Researcher: The target is a SnoaL-like protein from Azoarcus.

Target sequence: MSSPRIPLAPLAQPKPPTAHPTPDTSSPALPAAVRGYFAAANAQTSAGLENCFAETAVVVDEAYEYRGLEAIRIWRDECGARYQPVVEIRAVEQGSGGVAVTGEVSGTFPGSPAALRYEFSLQRGRIQRLEVRLARNG

Starting binder: QSHYPFGGAFVMAILEGFLKTDSKKEKEKIIKKVRKPYPPEIAEEIIEMLKEEDREEKKKRKKKKQ

Folding the sequences together gives this model.
């Protein structure tokens, strides 16, 4: 089954270097769905989530669960609106069926920046489960 | 489902910074910052959690010193 084509953004335009620091989304160590997740999150959008997440995916954000694309989209939109987070990927750990990412996250929350851990489980190239939690405890 | 849950991981990040701060003055700054981005009801809930965890952390430190 071929992947649905995302309409190409008309990005035939040159992509000049930008002055802002951006997360490294060109890293070959990350699955495409995970790269897409961070790129969209850093752009403060939930567009294209259906290309990153399985339809039955679940996100666990500490004590809260968000099941399915609709709930996950709301979770992303609310976190984006509230904290305006930007993630700089600091570490990637490969695992069976997934990847764990440690990111330095900057945003409008007090105590920014903070280290968060993202544990992705993938099935058929899409995120089936994402768990997010604080990465460092004393 | 509330539109103002805390983004649980971000709330834990706030807590971590709060507990690492030894200064009462700096803790008050964190509390003031919590009130800005949240509706008052949500902000107070977070602040109550911060204070409770701070009390629990101080109890643990006293036990380790003894």
């Amino acid at each position: 089954m071929s992947s649905p084509r995302i309409p190409l953004a008309p990005l035939a335009q040159p992509k000049p270097p930008t002055a802002h620091p951006t997360p490294d989304t060109s890293s070959p160590a990350l699955p495409a769905a995970v790269r897409g997740y961070f790129a969209a999150a850093n752009a403060q959008t939930s567009a294209g989530l259906e290309n990153c997440f399985a339809e039955t995916a679940v996100v666990v954000d500490e004590a809260y669960e968000y099941r399915g694309l609709e709930a996950i989209r709301i979770w992303r939109d609310e976190c984006g609106a509230r904290y305006q987070p930007v993630v700089e990927i600091r570490a990637v750990e490969q695992g069976s069926g997934g990847v764990a990412v440690t990111g330095e996250v900057s945003g409008t929350f007090p105590g920014s920046p903070a280290a968060l851990r993202y544990e992705f489980s993938l099935q058929r190239g899409r995120i089936q489960r994402l768990e997010v939690r604080l990465a460092r405890n004393g | 489902q509330s539109h103002y849950p805390f983004g649980g991981a971000f709330v834990m990040a706030i807590l971590e910074g709060f507990l690492k701060t030894d200064s009462k003055k700096e803790k008050e700054k964190i509390i003031k910052k919590v009130r800005k981005p949240y509706p008052p009801e949500i902000a107070e809930e977070i602040i109550e959690m911060l204070k409770e965890e701070d009390r629990e952390e101080k109890k643990k430190r006293k036990k380790k010193k003894q």

Modeller: All structures and effects here come from comparing computed predictions, not from measurement.

Researcher: Binder G8, in the first helix, makes only a backbone hydrogen bond to target D61. Characterise the predicted outcome of G8A.

Modeller: Improved binding, so this variant becomes the reference. A8 keeps the bond and packs against target D61, E62 and Y64, while binder F6 and P37 gain contacts with target R82. The methyl group probably fills spare room and steadies the helix.

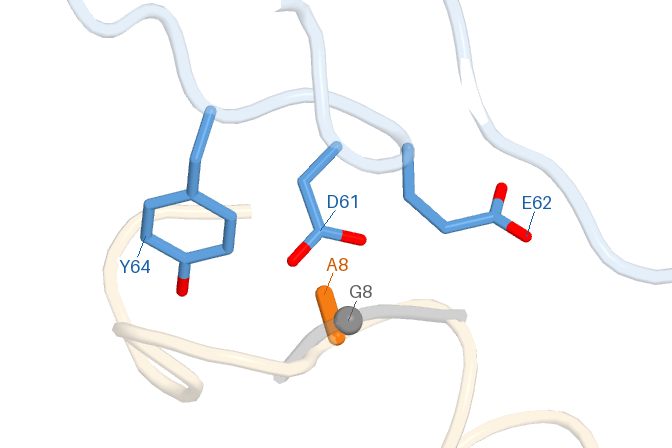
G8A beside target D61, E62 and Y64, with the old side chain gray, the new one orange and target residues blue. Here and below, any dashes link polar atoms that lie close in one sampled model; only those that persist from model to model count as bonds in the text.

Researcher: Binder V11, in the same helix, only grazes target Y83. Does V11A weaken predicted binding?

Modeller: Yes, it does. A11 still grazes Y83, but binder P37 loses its contacts with target R82. Valine may help by supporting the binder's own fold.

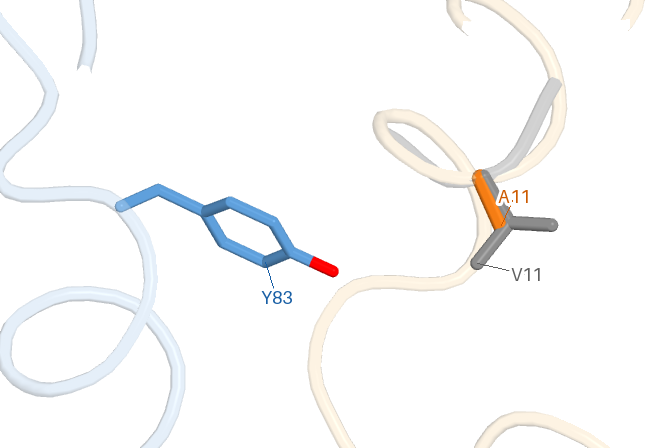
V11A near target Y83.

Researcher: Binder loop residue Y4 lies against target Y64 and makes a backbone hydrogen bond to it. Helical A13 brushes target F109, A114 and L134. How do Y4F and A13W together alter modelled recognition?

Modeller: It worsens greatly, and no reliable pose emerges. Tryptophan plausibly overfills the space that alanine occupies, though the replacements aren't separated.

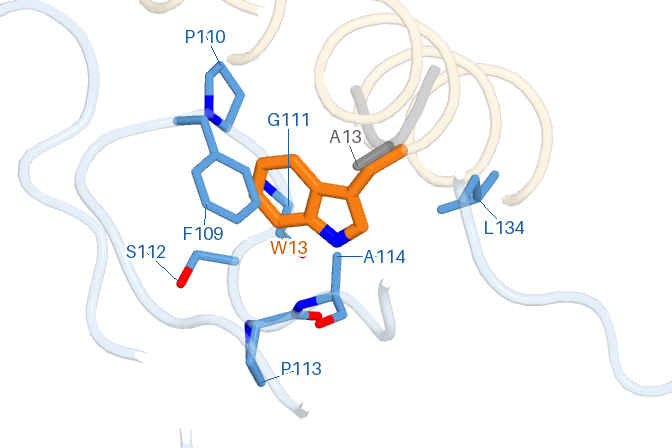
A13W overlaid on the reference pose, near target F109, A114 and L134.

Researcher: Binder F10, in the first helix, nestles among target Y83, P85, V105, F109 and L116. Say whether F10L, paired with Y4F, raises predicted binding.

Modeller: It doesn't; the pair lowers it. L10 no longer reaches P85, and F4 keeps the bond to target Y64 but not the packing. Binder A9 gains target V132, but P5 and F6 lose backbone bonds. Leucine may underfill this hydrophobic pocket, although Y4F could also contribute.

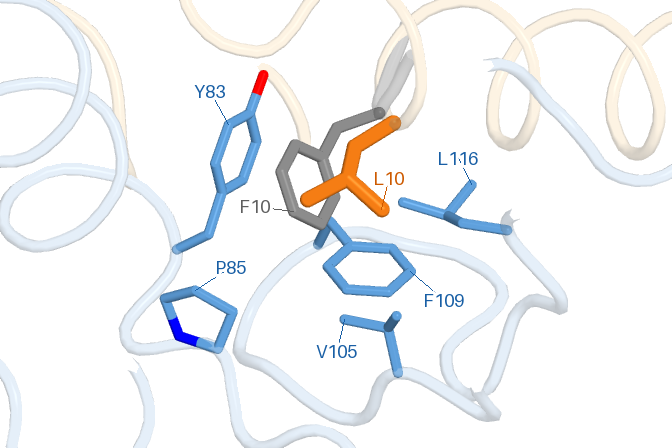
F10L among target Y83, P85, V105, F109 and L116.

Researcher: In that helix, binder A9 has a backbone bond to target D61 and touches L116 and R133, while I14 rests on target F109 and P110. What is the expected outcome of A9G with I14R?

Modeller: Severely impaired binding, with no dependable pose. Glycine removes a packing methyl and can loosen a helix, and arginine brings charge to a nonpolar patch. Either could be responsible.

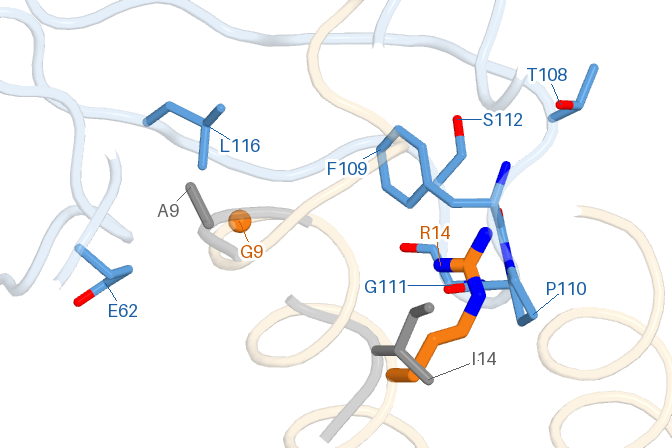
A9G and I14R overlaid on the reference pose, near target F109, P110 and L116.

Researcher: Does F10D, in the pocket lined by target Y83, F109 and L116, weaken computed binding?

Modeller: Yes, drastically, and the binder cannot be placed with confidence. Burying a small, charged carboxylate where an aromatic ring sat is likely very costly.

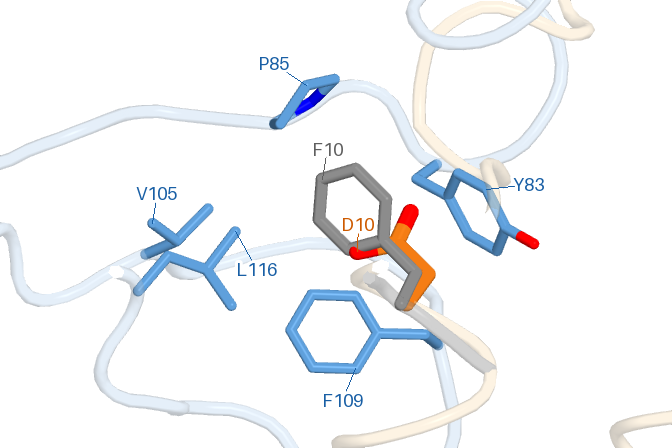
F10D overlaid on the reference pose, among target Y83, P85, V105, F109 and L116.

Researcher: Binder S2, in the opening loop, skims target Y64, and helical E16 leans on target L134. How does S2T with E16M change predicted recognition?

Modeller: It worsens. T2 has no consistent target contact, and M16 still leans on L134. These small contact changes don't explain the decline.

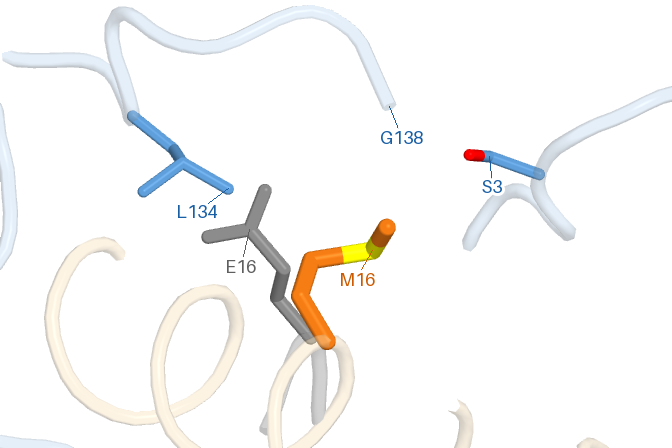
E16M near target L134, with the old binder overlaid on the new pose.

Researcher: Binder Y4 holds target Y64, and A8 sits against target D61, E62 and Y64. Do Y4E and A8K raise modelled binding?

Modeller: They don't; they lower it. K8 keeps alanine's contacts, but E4 leaves Y64 and merely brushes target Y66. The binder's loop loses backbone bonds to target Y66 and R82, though it gains one to Y83. Losing the tyrosine ring may unsettle the loop, but lysine's effect isn't isolated.

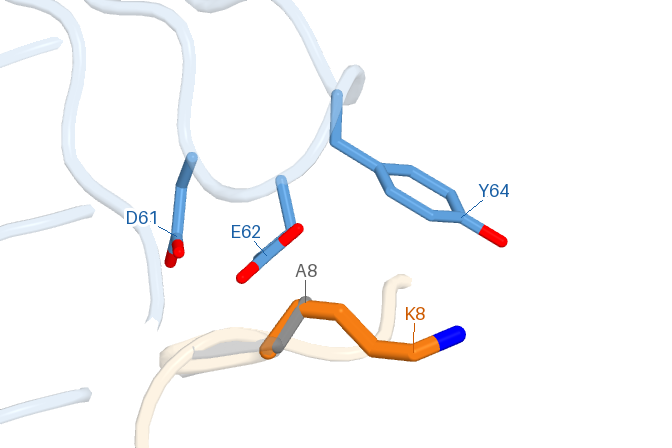
A8K beside target D61, E62 and Y64.

Researcher: The binder's terminal Q1 touches target Y64, and helical M12 lies against target E62 and L134. Characterise the prediction for Q1M with M12R.

Modeller: Impaired binding. M1 hardly reaches Y64, and binder P5 and F6 lose their backbone bonds to target R82. R12 keeps both neighbours, but any attraction to acidic E62 seems too little to make the pair pay off.

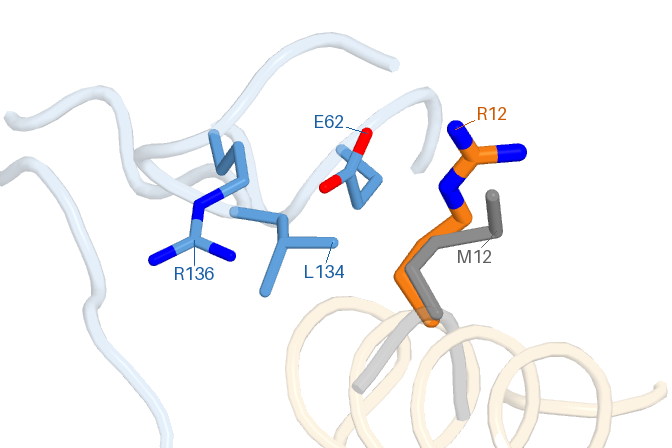
M12R near target E62, L134 and R136.

Researcher: Binder I14 covers target F109 and P110. Is I14V expected to weaken binding?

Modeller: No, binding looks unaffected, and the reference keeps isoleucine. V14 loses F109 but retains P110, so a slightly smaller hydrophobic side chain seems sufficient.

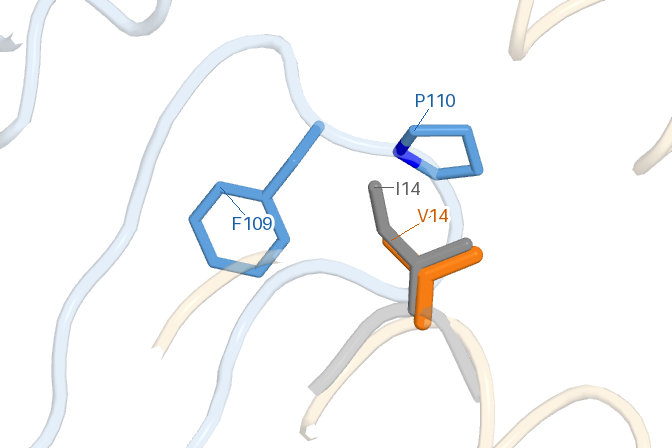
I14V beside target F109 and P110.

Researcher: Binder loop residue F6 packs against target Y66, I74, W75 and E78, with backbone bonds to Y66 and R82. How does F6I with A8G, beside target D61, E62 and Y64, alter computed recognition?

Modeller: It worsens. I6 trades I74 for packing against target C79 and R82, and loses the Y66 bond. G8 keeps only its bond to D61. That undoes the earlier helpful replacement, so isoleucine need not be the cause.

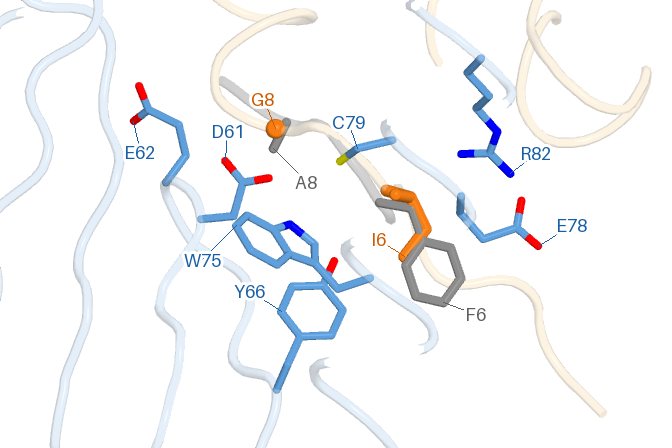
F6I and A8G near target D61, E62, Y66, W75, E78, C79 and R82.

Researcher: Binder I30, in the second helix, joins I14 against target P110. Say whether I14S with I30V raises predicted binding.

Modeller: It doesn't; binding falls sharply, leaving no trustworthy pose. Both replacements strip away nonpolar surface, and polar serine may be a step too far where valine is tolerated. I30V could share the blame.

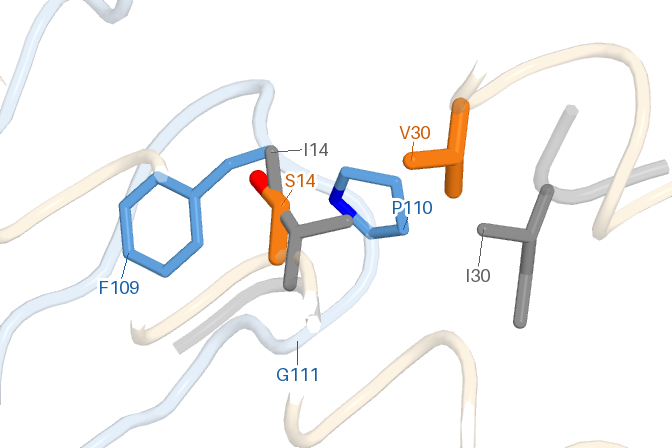
I14S and I30V overlaid on the reference pose, near target F109, P110 and G111.

Researcher: Binder S2 makes only glancing contact with target Y64. What is the modelled outcome of S2I?

Modeller: Essentially unchanged binding, so serine stays. I2 is just as loosely engaged, suggesting that extra hydrophobic bulk has little to grip here.

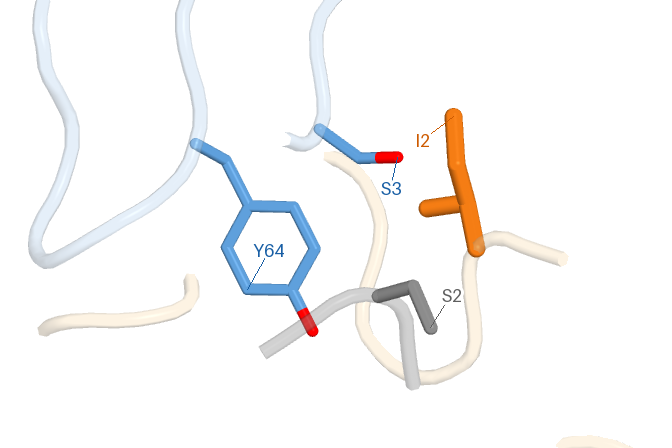
S2I near target S3 and Y64.

Researcher: Binder P37, in the second helix, touches target R82 and forms a backbone bond with it. Does P37L weaken predicted binding?

Modeller: No, it strengthens it, and this variant is the new reference. L37 keeps both interactions and also reaches target Y83 and F109. Leucine probably extends the hydrophobic packing around binder F10, outweighing the loss of the bonds from binder P5 and F6 to R82.

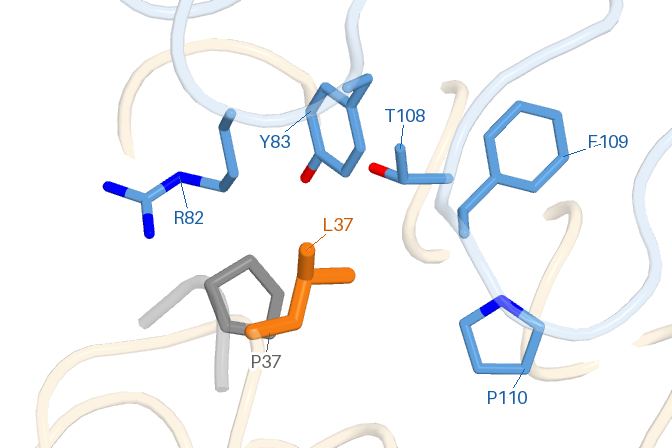
P37L beside target R82, Y83 and F109.

Researcher: Binder G7, just before the first helix, has a backbone bond to target D61. How does G7P affect modelled recognition?

Modeller: It worsens. P7 packs against target E78, C79 and Y83, but the D61 bond disappears, as does binder A8's packing on D61. Proline has no amide hydrogen and restricts the backbone, which likely costs more than its new contacts return.

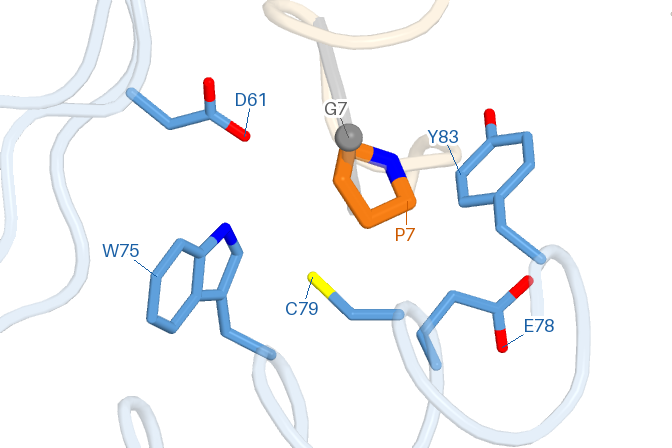
G7P among target D61, W75, E78, C79 and Y83.

Researcher: Does G7P raise predicted binding when paired with M12I, where binder methionine meets target E62 and L134?

Modeller: It doesn't; the pair lowers it greatly. P7 again lacks the D61 bond, and although I12 keeps methionine's partners, binder L37 stops packing against target R82 and Y83. The drop exceeds that of G7P alone, so branched isoleucine may fit this helical site poorly, at least alongside proline.

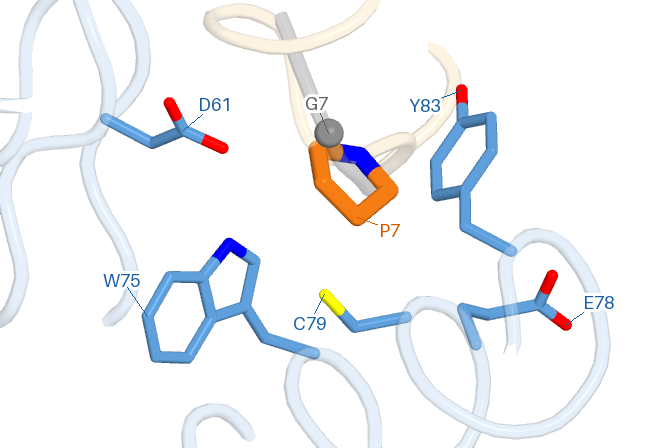
G7P in the variant with M12I, among target D61, W75, E78, C79 and Y83.

Researcher: Binder G7 and A8 both bond to target D61, and A8 also packs against D61, E62 and Y64. Characterise the expected outcome of G7P with A8L.

Modeller: Impaired binding. P7 touches target W75, E78, C79 and Y83 but forfeits its bond. L8 keeps its own bond and packs against only E62 and Y64. G7P is harmful alone, so this says little about leucine.

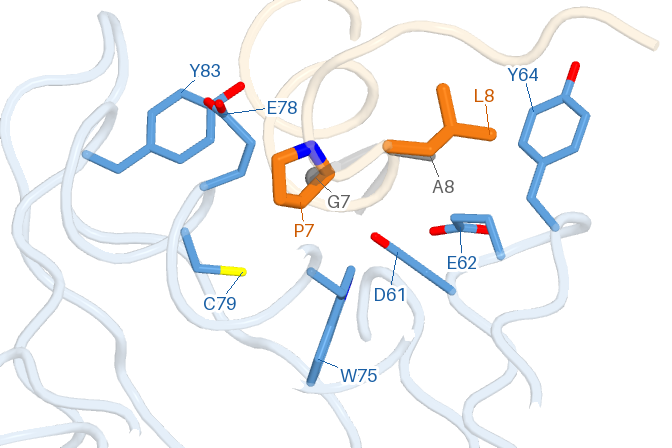
G7P and A8L near target D61, E62, Y64, W75, E78, C79 and Y83.

Researcher: Binder K33, in the second helix, rests on target P110. Does K33F, together with A8N beside target D61, E62 and Y64, weaken computed binding?

Modeller: Yes, it does. N8 and F33 both keep their predecessors' partners, so the contacts offer no explanation, and neither replacement can be singled out.

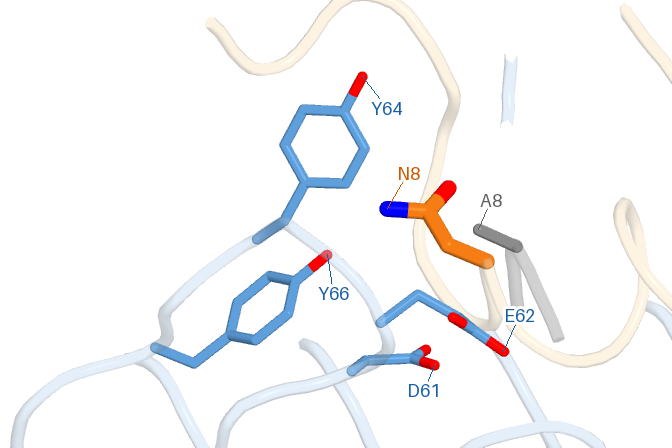
A8N beside target D61, E62, Y64 and Y66.

Researcher: Binder G17, in the first helix, has no lasting target contact. How does G17A, with A8L at the site by target D61, E62 and Y64, alter predicted recognition?

Modeller: Recognition improves, and this variant becomes the reference. L8 keeps the D61 bond and now packs against target E62 and A63, while A17 lightly touches target P110 and G111. Alanine may stiffen the helix and leucine may cover more surface, but the credit belongs to the pair.

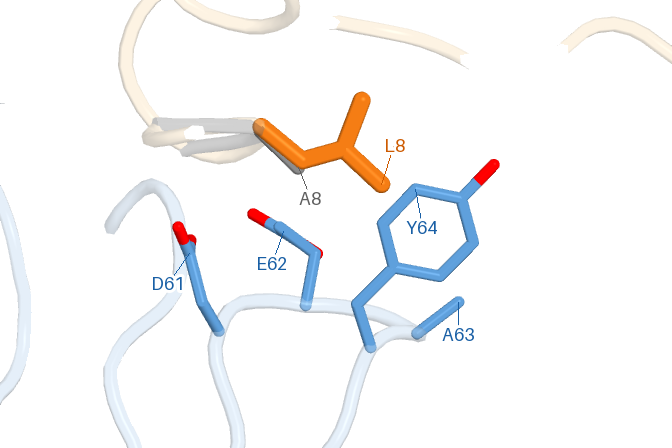
A8L beside target D61, E62, A63 and Y64.

Researcher: Which design is best overall?

Modeller: That last variant, which carries G8L, G17A and P37L relative to the start. Its interface is confidently modelled, and it is predicted to bind far better than the starting design.

Final binder: QSHYPFGLAFVMAILEAFLKTDSKKEKEKIIKKVRKLYPPEIAEEIIEMLKEEDREEKKKRKKKKQ

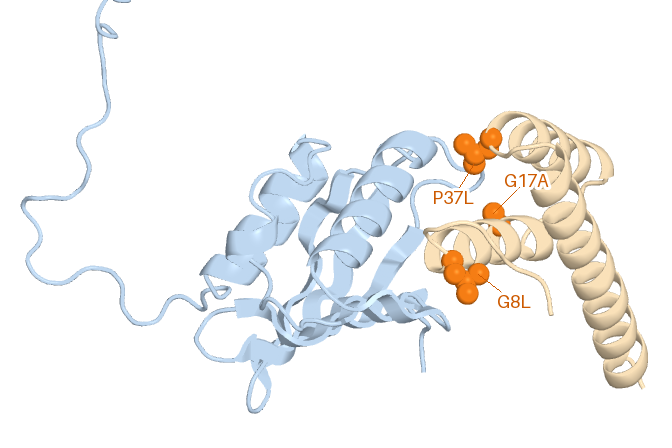
The final complex, with the target pale blue, the binder pale orange and side chains that differ from the start as orange spheres.

Researcher: What does this target want from a binder?

Modeller: The predictions favor a hydrophobic centre, with binder F10 filling the pocket of target Y83, P85, V105, F109 and L116. Leucine at binder 37 extends that packing over target R82, Y83 and F109, and binder Y38 adds a hydrogen bond to Y83. Isoleucine or valine at binder 14 covers target P110, alongside binder I30 and K33.

They also favor backbone bonds from binder positions 7, 8 and 9 to target D61, with glycine at 7 and either alanine at 8 or leucine there paired with A17. The best design keeps small alanines at 9 and 13, methionine at 12 against target E62 and L134, and phenylalanine at 6 against target Y66 and W75, though those choices rest on paired replacements.

The clearest things to avoid in the binder are an acidic residue at 10, proline at 7 and trimming V11 to alanine. Bulk at 13 and polar or charged side chains at 14 also look risky, although each appears only alongside another replacement.